# Fitting a nanobody to the helices of a DUF465 protein

A helical surface that mixes leucines with charged side chains poses a chemical problem: a binder must cover greasy patches without stranding nearby charges away from water. The target here is a DUF465 domain-containing protein from Bradyrhizobium, and the binder is a nanobody.

Target sequence: MDRATLLRHLAEAERHVADGERHIARQEELINELRRDGHDLETASEVLATMQQSQVLHLEHRDRILREIDELE

Starting nanobody: EVQLLESGGGEVQPGGSLRLSCAASGFTVSSSRMSWYRQAPGKQREWVSTISRKGHAYYAESVKGRFTISRDNAKNTLYLQMSSLRAEDTAVYYCATTAYVRGGGRYLISQYWGQGTLVTVKP

Here is the predicted structure of the unmutated complex.
């Protein structure tokens, strides 16, 4: 894969990382609101765990792209 | 414990320059992948720049040619030199790094963020 293509993939991967962090932050705020209001946290916490698992995949994908770019250079 | 502390933000006129710093502890900046992100009021956080483990710099198109990412081994600090600043660069700027941690019998990658530093480019 050439350098230009890898750089386009890096930009996309970084977008997914940023989106994932935004989603996690909003879910954490929801959990804080539920806690303040005395509501059950179980479902919202399970959703957060799923988001965190997806975020691991986004970070691993970006890491692979960066390693490929480093190998060309 | 990984910790990141951004500084150097402030108010500048259009066309001005600022240098942001990210002081790191709990890991070595000189051999780490590190990034800058920013978040403008009411907008989503966006990627700005990444420096690879080997020291190669990559930039979002919106900042390419105006911003320079660099690091200083002696100070264990990441920098973002910003020039030709525009109103759309107004945002809270964050530095970030990744680390592998163990969980459930395997290594997991996680991203760490600082608290951010505000850059305001006045009209």
């Amino acid at each position: 894969m050439d350098r230009a293509t890898l750089l386009r993939h890096l930009a996309e991967a970084e977008r997914h990382v940023a989106d994932g962090e935004r989603h996690i932050a909003r879910q954490e705020e929801l959990i804080n609101e539920l806690r303040r209001d005395g509501h059950d946290l179980e479902t919202a916490s399970e959703v957060l765990a799923t988001m965190q698992q997806s975020q691991v995949l986004h970070l691993e994908h970006r890491d692979r792209i960066l390693r490929e770019i480093d190998e060309l250079e | 414990e990984v910790q990141l502390l951004e500084s150097g933000g402030g108010e500048v006129q259009p066309g001005g320059s600022l240098r942001l710093s990210c002081a790191a502890s709990g890991f070595t900046v000189s051999s780490s992948r590190m990034s800058w992100y920013r978040q403008a009021p009411g907008k989503q956080r966006e990627w700005v720049s990444t420096i690879s483990r080997k020291g190669h710099a990559y930039y979002a198109e919106s900042v390419k040619g105006r911003f320079t990412i660099s690091r200083d081994n002696a100070k264990n600090t990441l920098y973002l030199q910003m020039s030709s600043l525009r109103a759309e660069d107004t945002a809270v700027y964050y530095c970030a790094t990744t680390a592998y941690v163990r969980g459930g019998g395997r290594y997991l990658i996680s991203q760490y963020w600082g608290q951010g530093t505000l850059v305001t480019v006045k009209p």

All structures and outcomes are computed predictions, with no experiment to confirm them. Numbering is sequential along each chain, not by an antibody scheme. Every swap is in the binder, and each candidate is compared with the parent sequence, the best design so far.

## 1. I109→K

Q: If the binder carries I109→K, does its predicted binding get stronger?

A: No, it is predicted to weaken. In CDR3, I109 rests against target V56 and L59, whereas the lysine candidate cannot be placed reliably. Losing that hydrophobic contact may be the cost in this parent sequence.

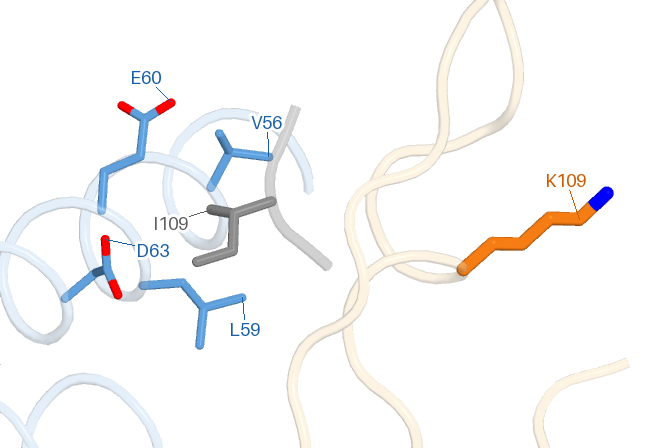
I109→K overlaid on the parent's pose near target V56 and L59, with the old side chain gray, the new one orange and target residues blue. Dashes in these pictures mark polar contacts in a single prediction; the description keeps to bonds found in a majority of the models.

## 2. H56→N and S110→R

Q: Is H56→N with S110→R beneficial, detrimental or neutral?

A: Beneficial, by prediction, and both swaps carry forward. In CDR2, H56 hydrogen-bonds to target E73; N56 bonds to target D70 instead. Binder Y58 also gains a bond to D70, while K54 loses one to its backbone. In CDR3, S110 grazes target L59, and R110 has no consistent partner. The rearranged bonds may help, but neither swap is tested alone.

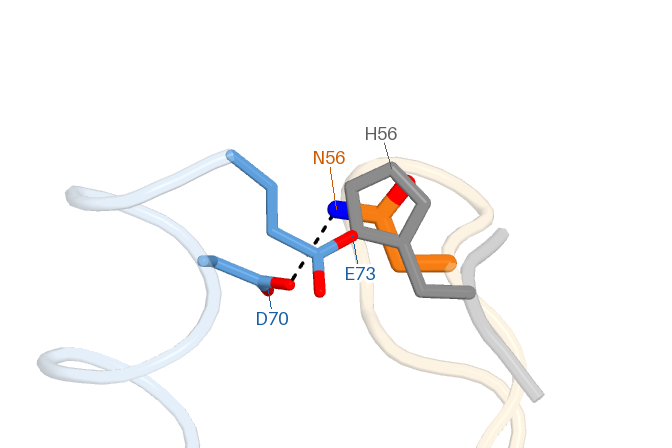
H56→N beside target D70 and E73.

## 3. Y58→K

Q: True or false: the Y58→K candidate outperforms the parent sequence.

A: False; its predicted binding is far weaker. Y58 in CDR2 lies against target L7 and I69 and hydrogen-bonds to D70. With lysine, no dependable binding arrangement emerges, suggesting that a flexible, charged chain cannot replace the ring.

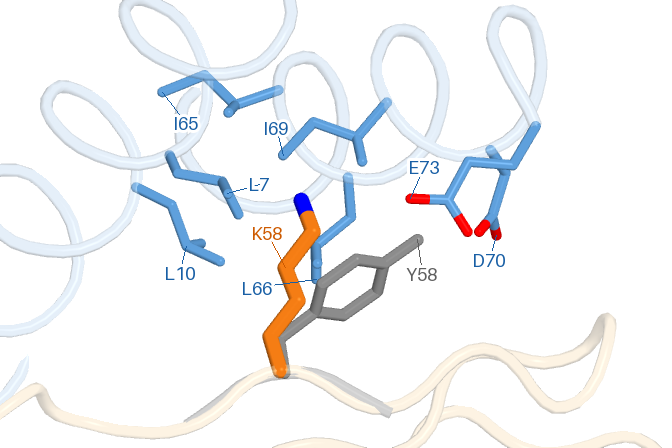
Y58→K overlaid on the parent's pose near target L7, I69 and D70.

## 4. S52→R and I109→Y

Q: Do S52→R and I109→Y make a better or a worse binder?

A: A far worse one, as modelled. The parent's S52 in CDR2 hydrogen-bonds to target D70, and its I109 touches target V56 and L59. The candidate's placement is uncertain. Both replacements are bulkier and could crowd the interface, but their effects cannot be separated.

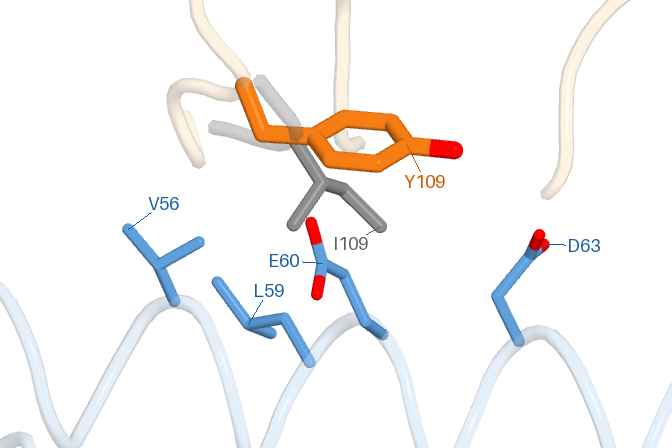
I109→Y overlaid on the parent's pose near target V56 and L59.

## 5. R106→I

Q: Would the R106→I candidate outcompete the parent sequence for the target?

A: Plausibly not; they look evenly matched in prediction, so R106 stays. This CDR3 arginine has no lasting contact, while isoleucine reaches target Q52. Hydrogen bonds are gained and lost elsewhere, with no evident net benefit.

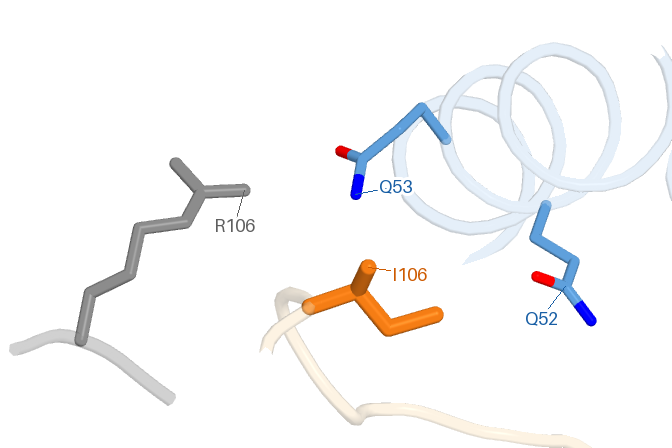
R106→I near target Q52 and Q53, with the parent overlaid on the candidate's pose.

## 6. Y58→R

Q: My budget covers only swaps expected to improve binding. Does Y58→R qualify?

A: It doesn't; predicted binding goes down. Tyrosine's contacts with target L7, I69 and D70 give way to an uncertain fit. Arginine could in principle pair with nearby acids, but it probably covers the hydrophobic patch poorly.

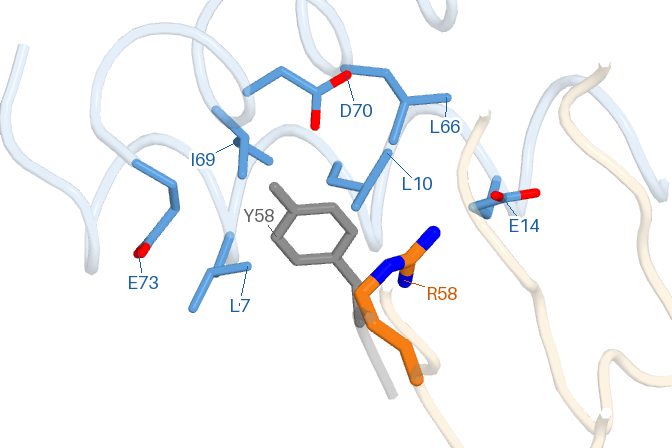
Y58→R near target L7, I69 and D70.

## 7. K54→H

Q: With K54→H, does the modelled binding get stronger?

A: No, it is predicted to weaken sharply. K54 in CDR2 leans on target D70, and the histidine candidate finds no convincing position. Losing positive charge near an acid may matter, though this contact alone does not explain so large a drop.

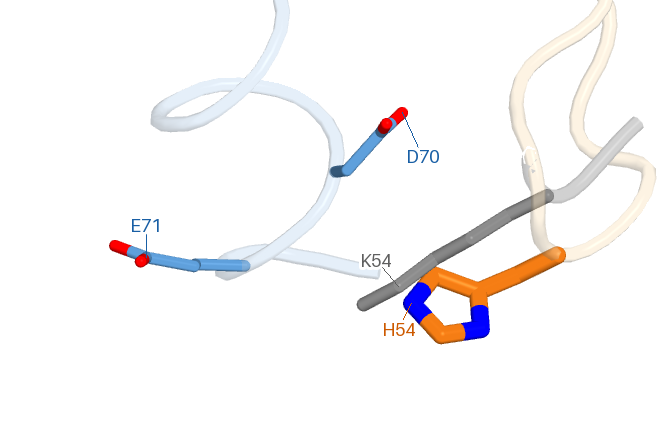
K54→H beside target D70 and E71.

## 8. R33→I

Q: Which label fits R33→I: beneficial, detrimental or neutral?

A: Strongly beneficial in prediction, and I33 joins the parent sequence. In CDR1, R33 touches target D63 and L66 and forms a salt bridge with D63, but sits near the positive target R62. Isoleucine keeps the packing without the charge, and binder T98 replaces Y37 as a hydrogen-bond partner of R62. Relief from repulsion plausibly outweighs the lost salt bridge.

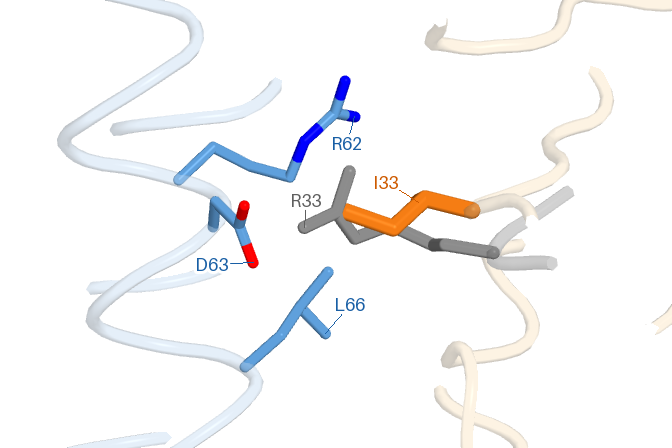
R33→I beside target R62, D63 and L66.

## 9. Y58→N

Q: True or false: Y58→N beats the parent sequence.

A: False; computed binding falls a long way. Y58 now spans target L7, L10, L66 and I69 and bonds to D70. Asparagine retains only L10, and seems too small and polar to cover the patch.

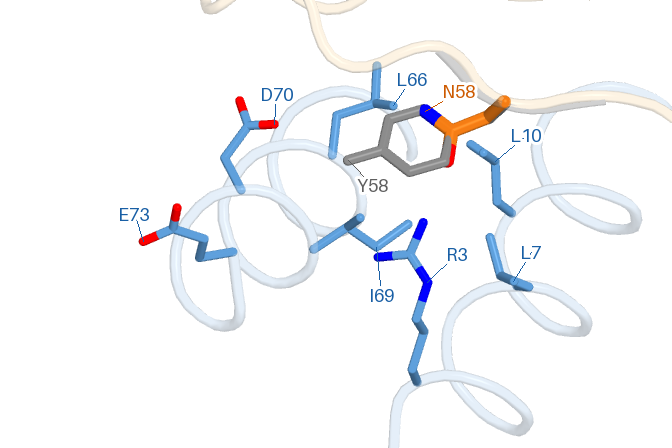
Y58→N among target L7, L10, L66 and I69.

## 10. Y107→L

Q: Could you assess whether Y107→L makes the binder better or worse?

A: Neither; predicted binding stays comparable, and Y107 remains. Neither side chain at this CDR3 position holds a contact with the target, which probably explains the tolerance. Binder Y37 regains its bond to target R62 without apparent benefit.

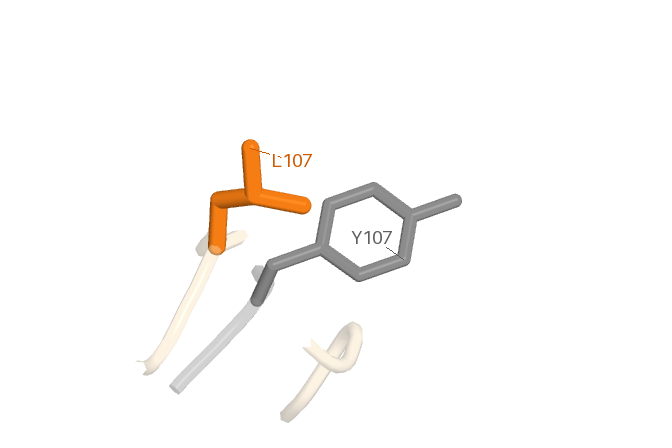
Y107→L, with no target residue close enough to draw.

## 11. I33→P and N56→S

Q: Would a candidate with I33→P and N56→S outcompete the parent sequence?

A: No, it is expected to lose. Proline keeps isoleucine's contact with target L66 but drops D63. Serine only brushes target D70 and E73, where asparagine makes a hydrogen bond and a packing contact. Binder Y58 also loses its D70 bond. Either swap could be responsible.

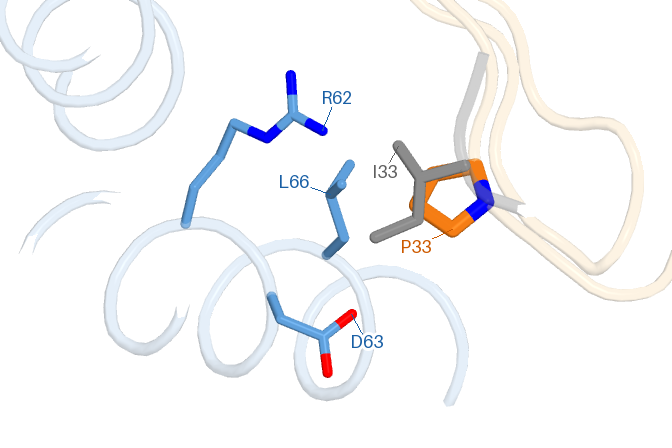
I33→P beside target R62, D63 and L66.

## 12. I109→K

Q: If I can pay only for improvements, does I109→K qualify in the current parent sequence?

A: It qualifies; predicted binding goes up, and K109 is kept. Isoleucine touches target V56, L59 and E60, and lysine only L59. However, binder L108 now reaches target Q52, and binder R110 reaches target E21, suggesting that CDR3 settles differently.

The same swap loses in candidate 1, before I33, N56 and R110 are present. Its value may depend on having arginine next door, though no candidate isolates that link.

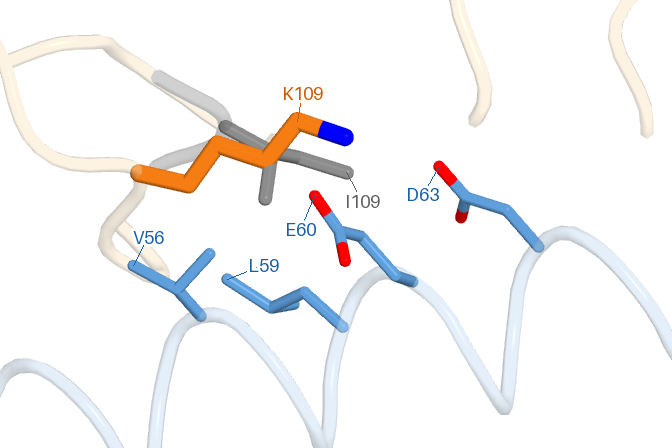
I109→K near target V56, L59 and E60.

## 13. Y58→E

Q: If the binder carries Y58→E, is it expected to hold the target more tightly?

A: No, predicted binding weakens. Glutamate keeps target L7 and L10 and adds a salt bridge to R3, but gives up tyrosine's contacts with L66, I69 and D70. It also approaches the negative target E73. The new ion pair apparently cannot repay these costs.

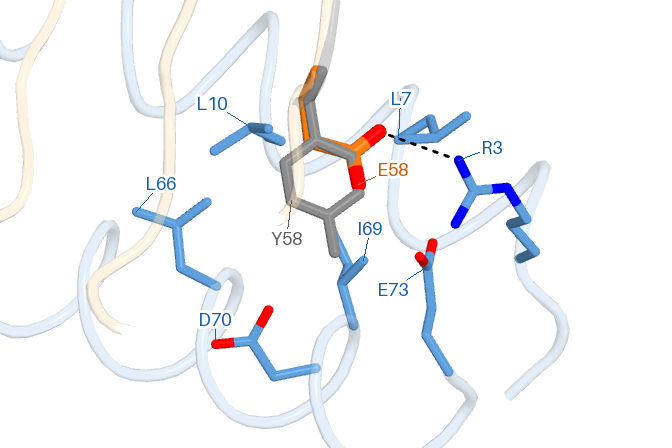
Y58→E near target R3, L7, L10 and E73.

## 14. T50→Y

Q: Choose one label for T50→Y: beneficial, detrimental or neutral.

A: Detrimental, by a large predicted margin. T50 in CDR2 bonds to target E14 and touches L66. Tyrosine keeps both and adds target L10 and R62, but binder I33 loses target D63, and binder Y37 loses target A18 and the E14 backbone. The ring may win its contacts by displacing its neighbours.

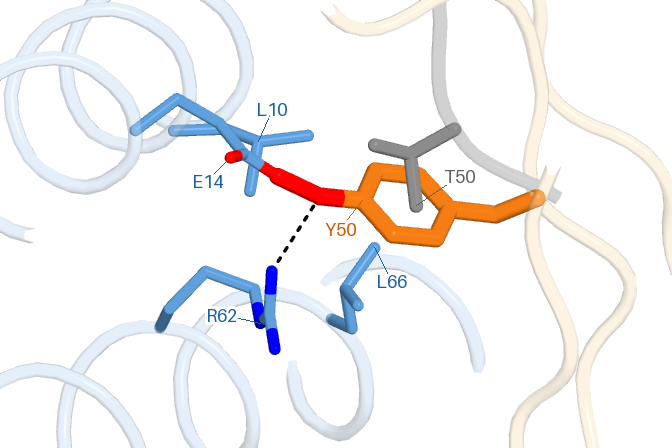
T50→Y among target L10, E14, R62 and L66.

## 15. K109→Y

Q: True or false: K109→Y outperforms the parent sequence.

A: False; it is predicted to underperform. Beyond lysine's contact with target L59, tyrosine reaches V56 and hydrogen-bonds to D63. Yet binder R110 no longer lies against target E21 and I24, which may matter more.

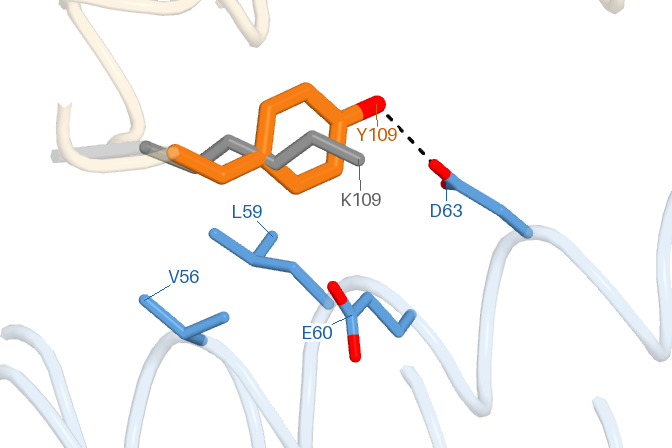
K109→Y near target V56, L59 and D63.

## 16. L108→V and K109→I

Q: Is the binder better or worse with L108→V and K109→I?

A: Worse, as computed. Position 108 shifts from target Q52 to V56, and isoleucine adds target V56 and E60 to lysine's L59 contact. Binder R110 loses its packing and salt bridge with target E21. This fits the idea that K109 helps position R110, although valine may share the blame.

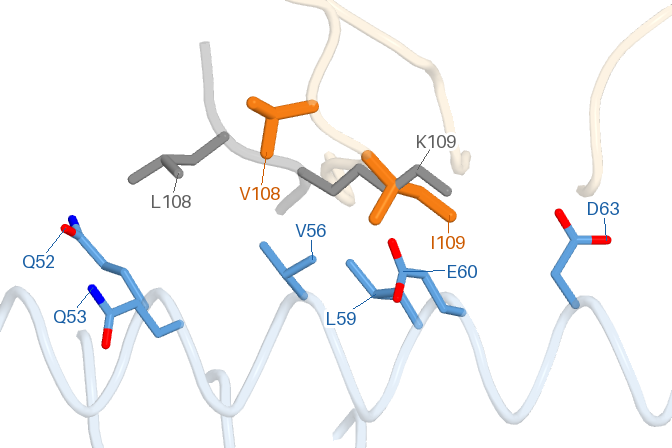
L108→V and K109→I near target Q52, V56, L59 and E60.

## 17. L108→I

Q: Would the L108→I candidate win the target from the parent sequence?

A: Plausibly not; predicted binding is about level, so L108 stays. Both isomers touch target Q52, and binder R110 loses its contact with target I24 at no clear cost.

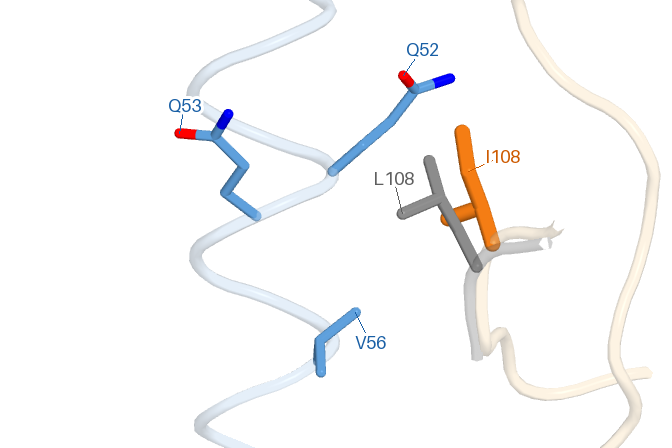
L108→I near target Q52, Q53 and V56.

## The best design and what the target wants

Candidate 12 is the best overall. It carries R33→I, H56→N, I109→K and S110→R, has a confidently modelled interface, and is predicted to bind far better than the start.

Final sequence: EVQLLESGGGEVQPGGSLRLSCAASGFTVSSSIMSWYRQAPGKQREWVSTISRKGNAYYAESVKGRFTISRDNAKNTLYLQMSSLRAEDTAVYYCATTAYVRGGGRYLKRQYWGQGTLVTVKP

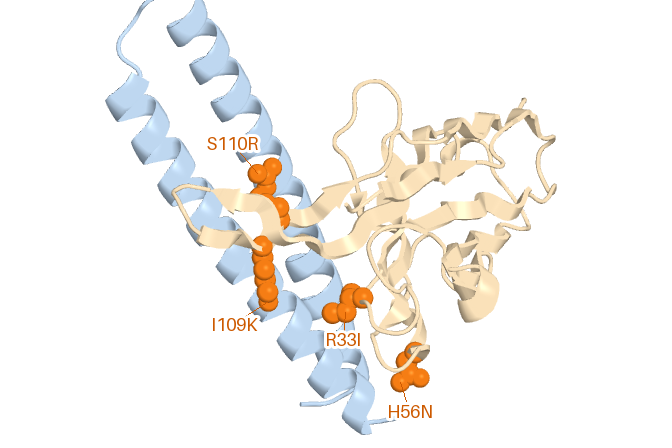
The final complex, with the target pale blue, the binder pale orange and side chains that differ from the start as orange spheres.

The predictions favor tyrosine at binder position 58, covering target L7, L10, L66 and I69 while bonding to D70. Binder S52 and N56 also bond to that acid, with K54 alongside. Near target R62, they prefer uncharged isoleucine at binder position 33, and compact threonine at 50 to bond with target E14. Framework residues Y37, Q44, W47 and W113 extend the interface but are never varied.

In CDR3, the predictions favor K109 together with R110, which forms salt bridges to target E21 and E28. Positions 106 to 108 tolerate the single swaps tried. The predictions argue against charged or small polar residues at 58, histidine at 54 and a bulky ring at 50, and they caution against adding contacts at one position at the expense of its neighbours.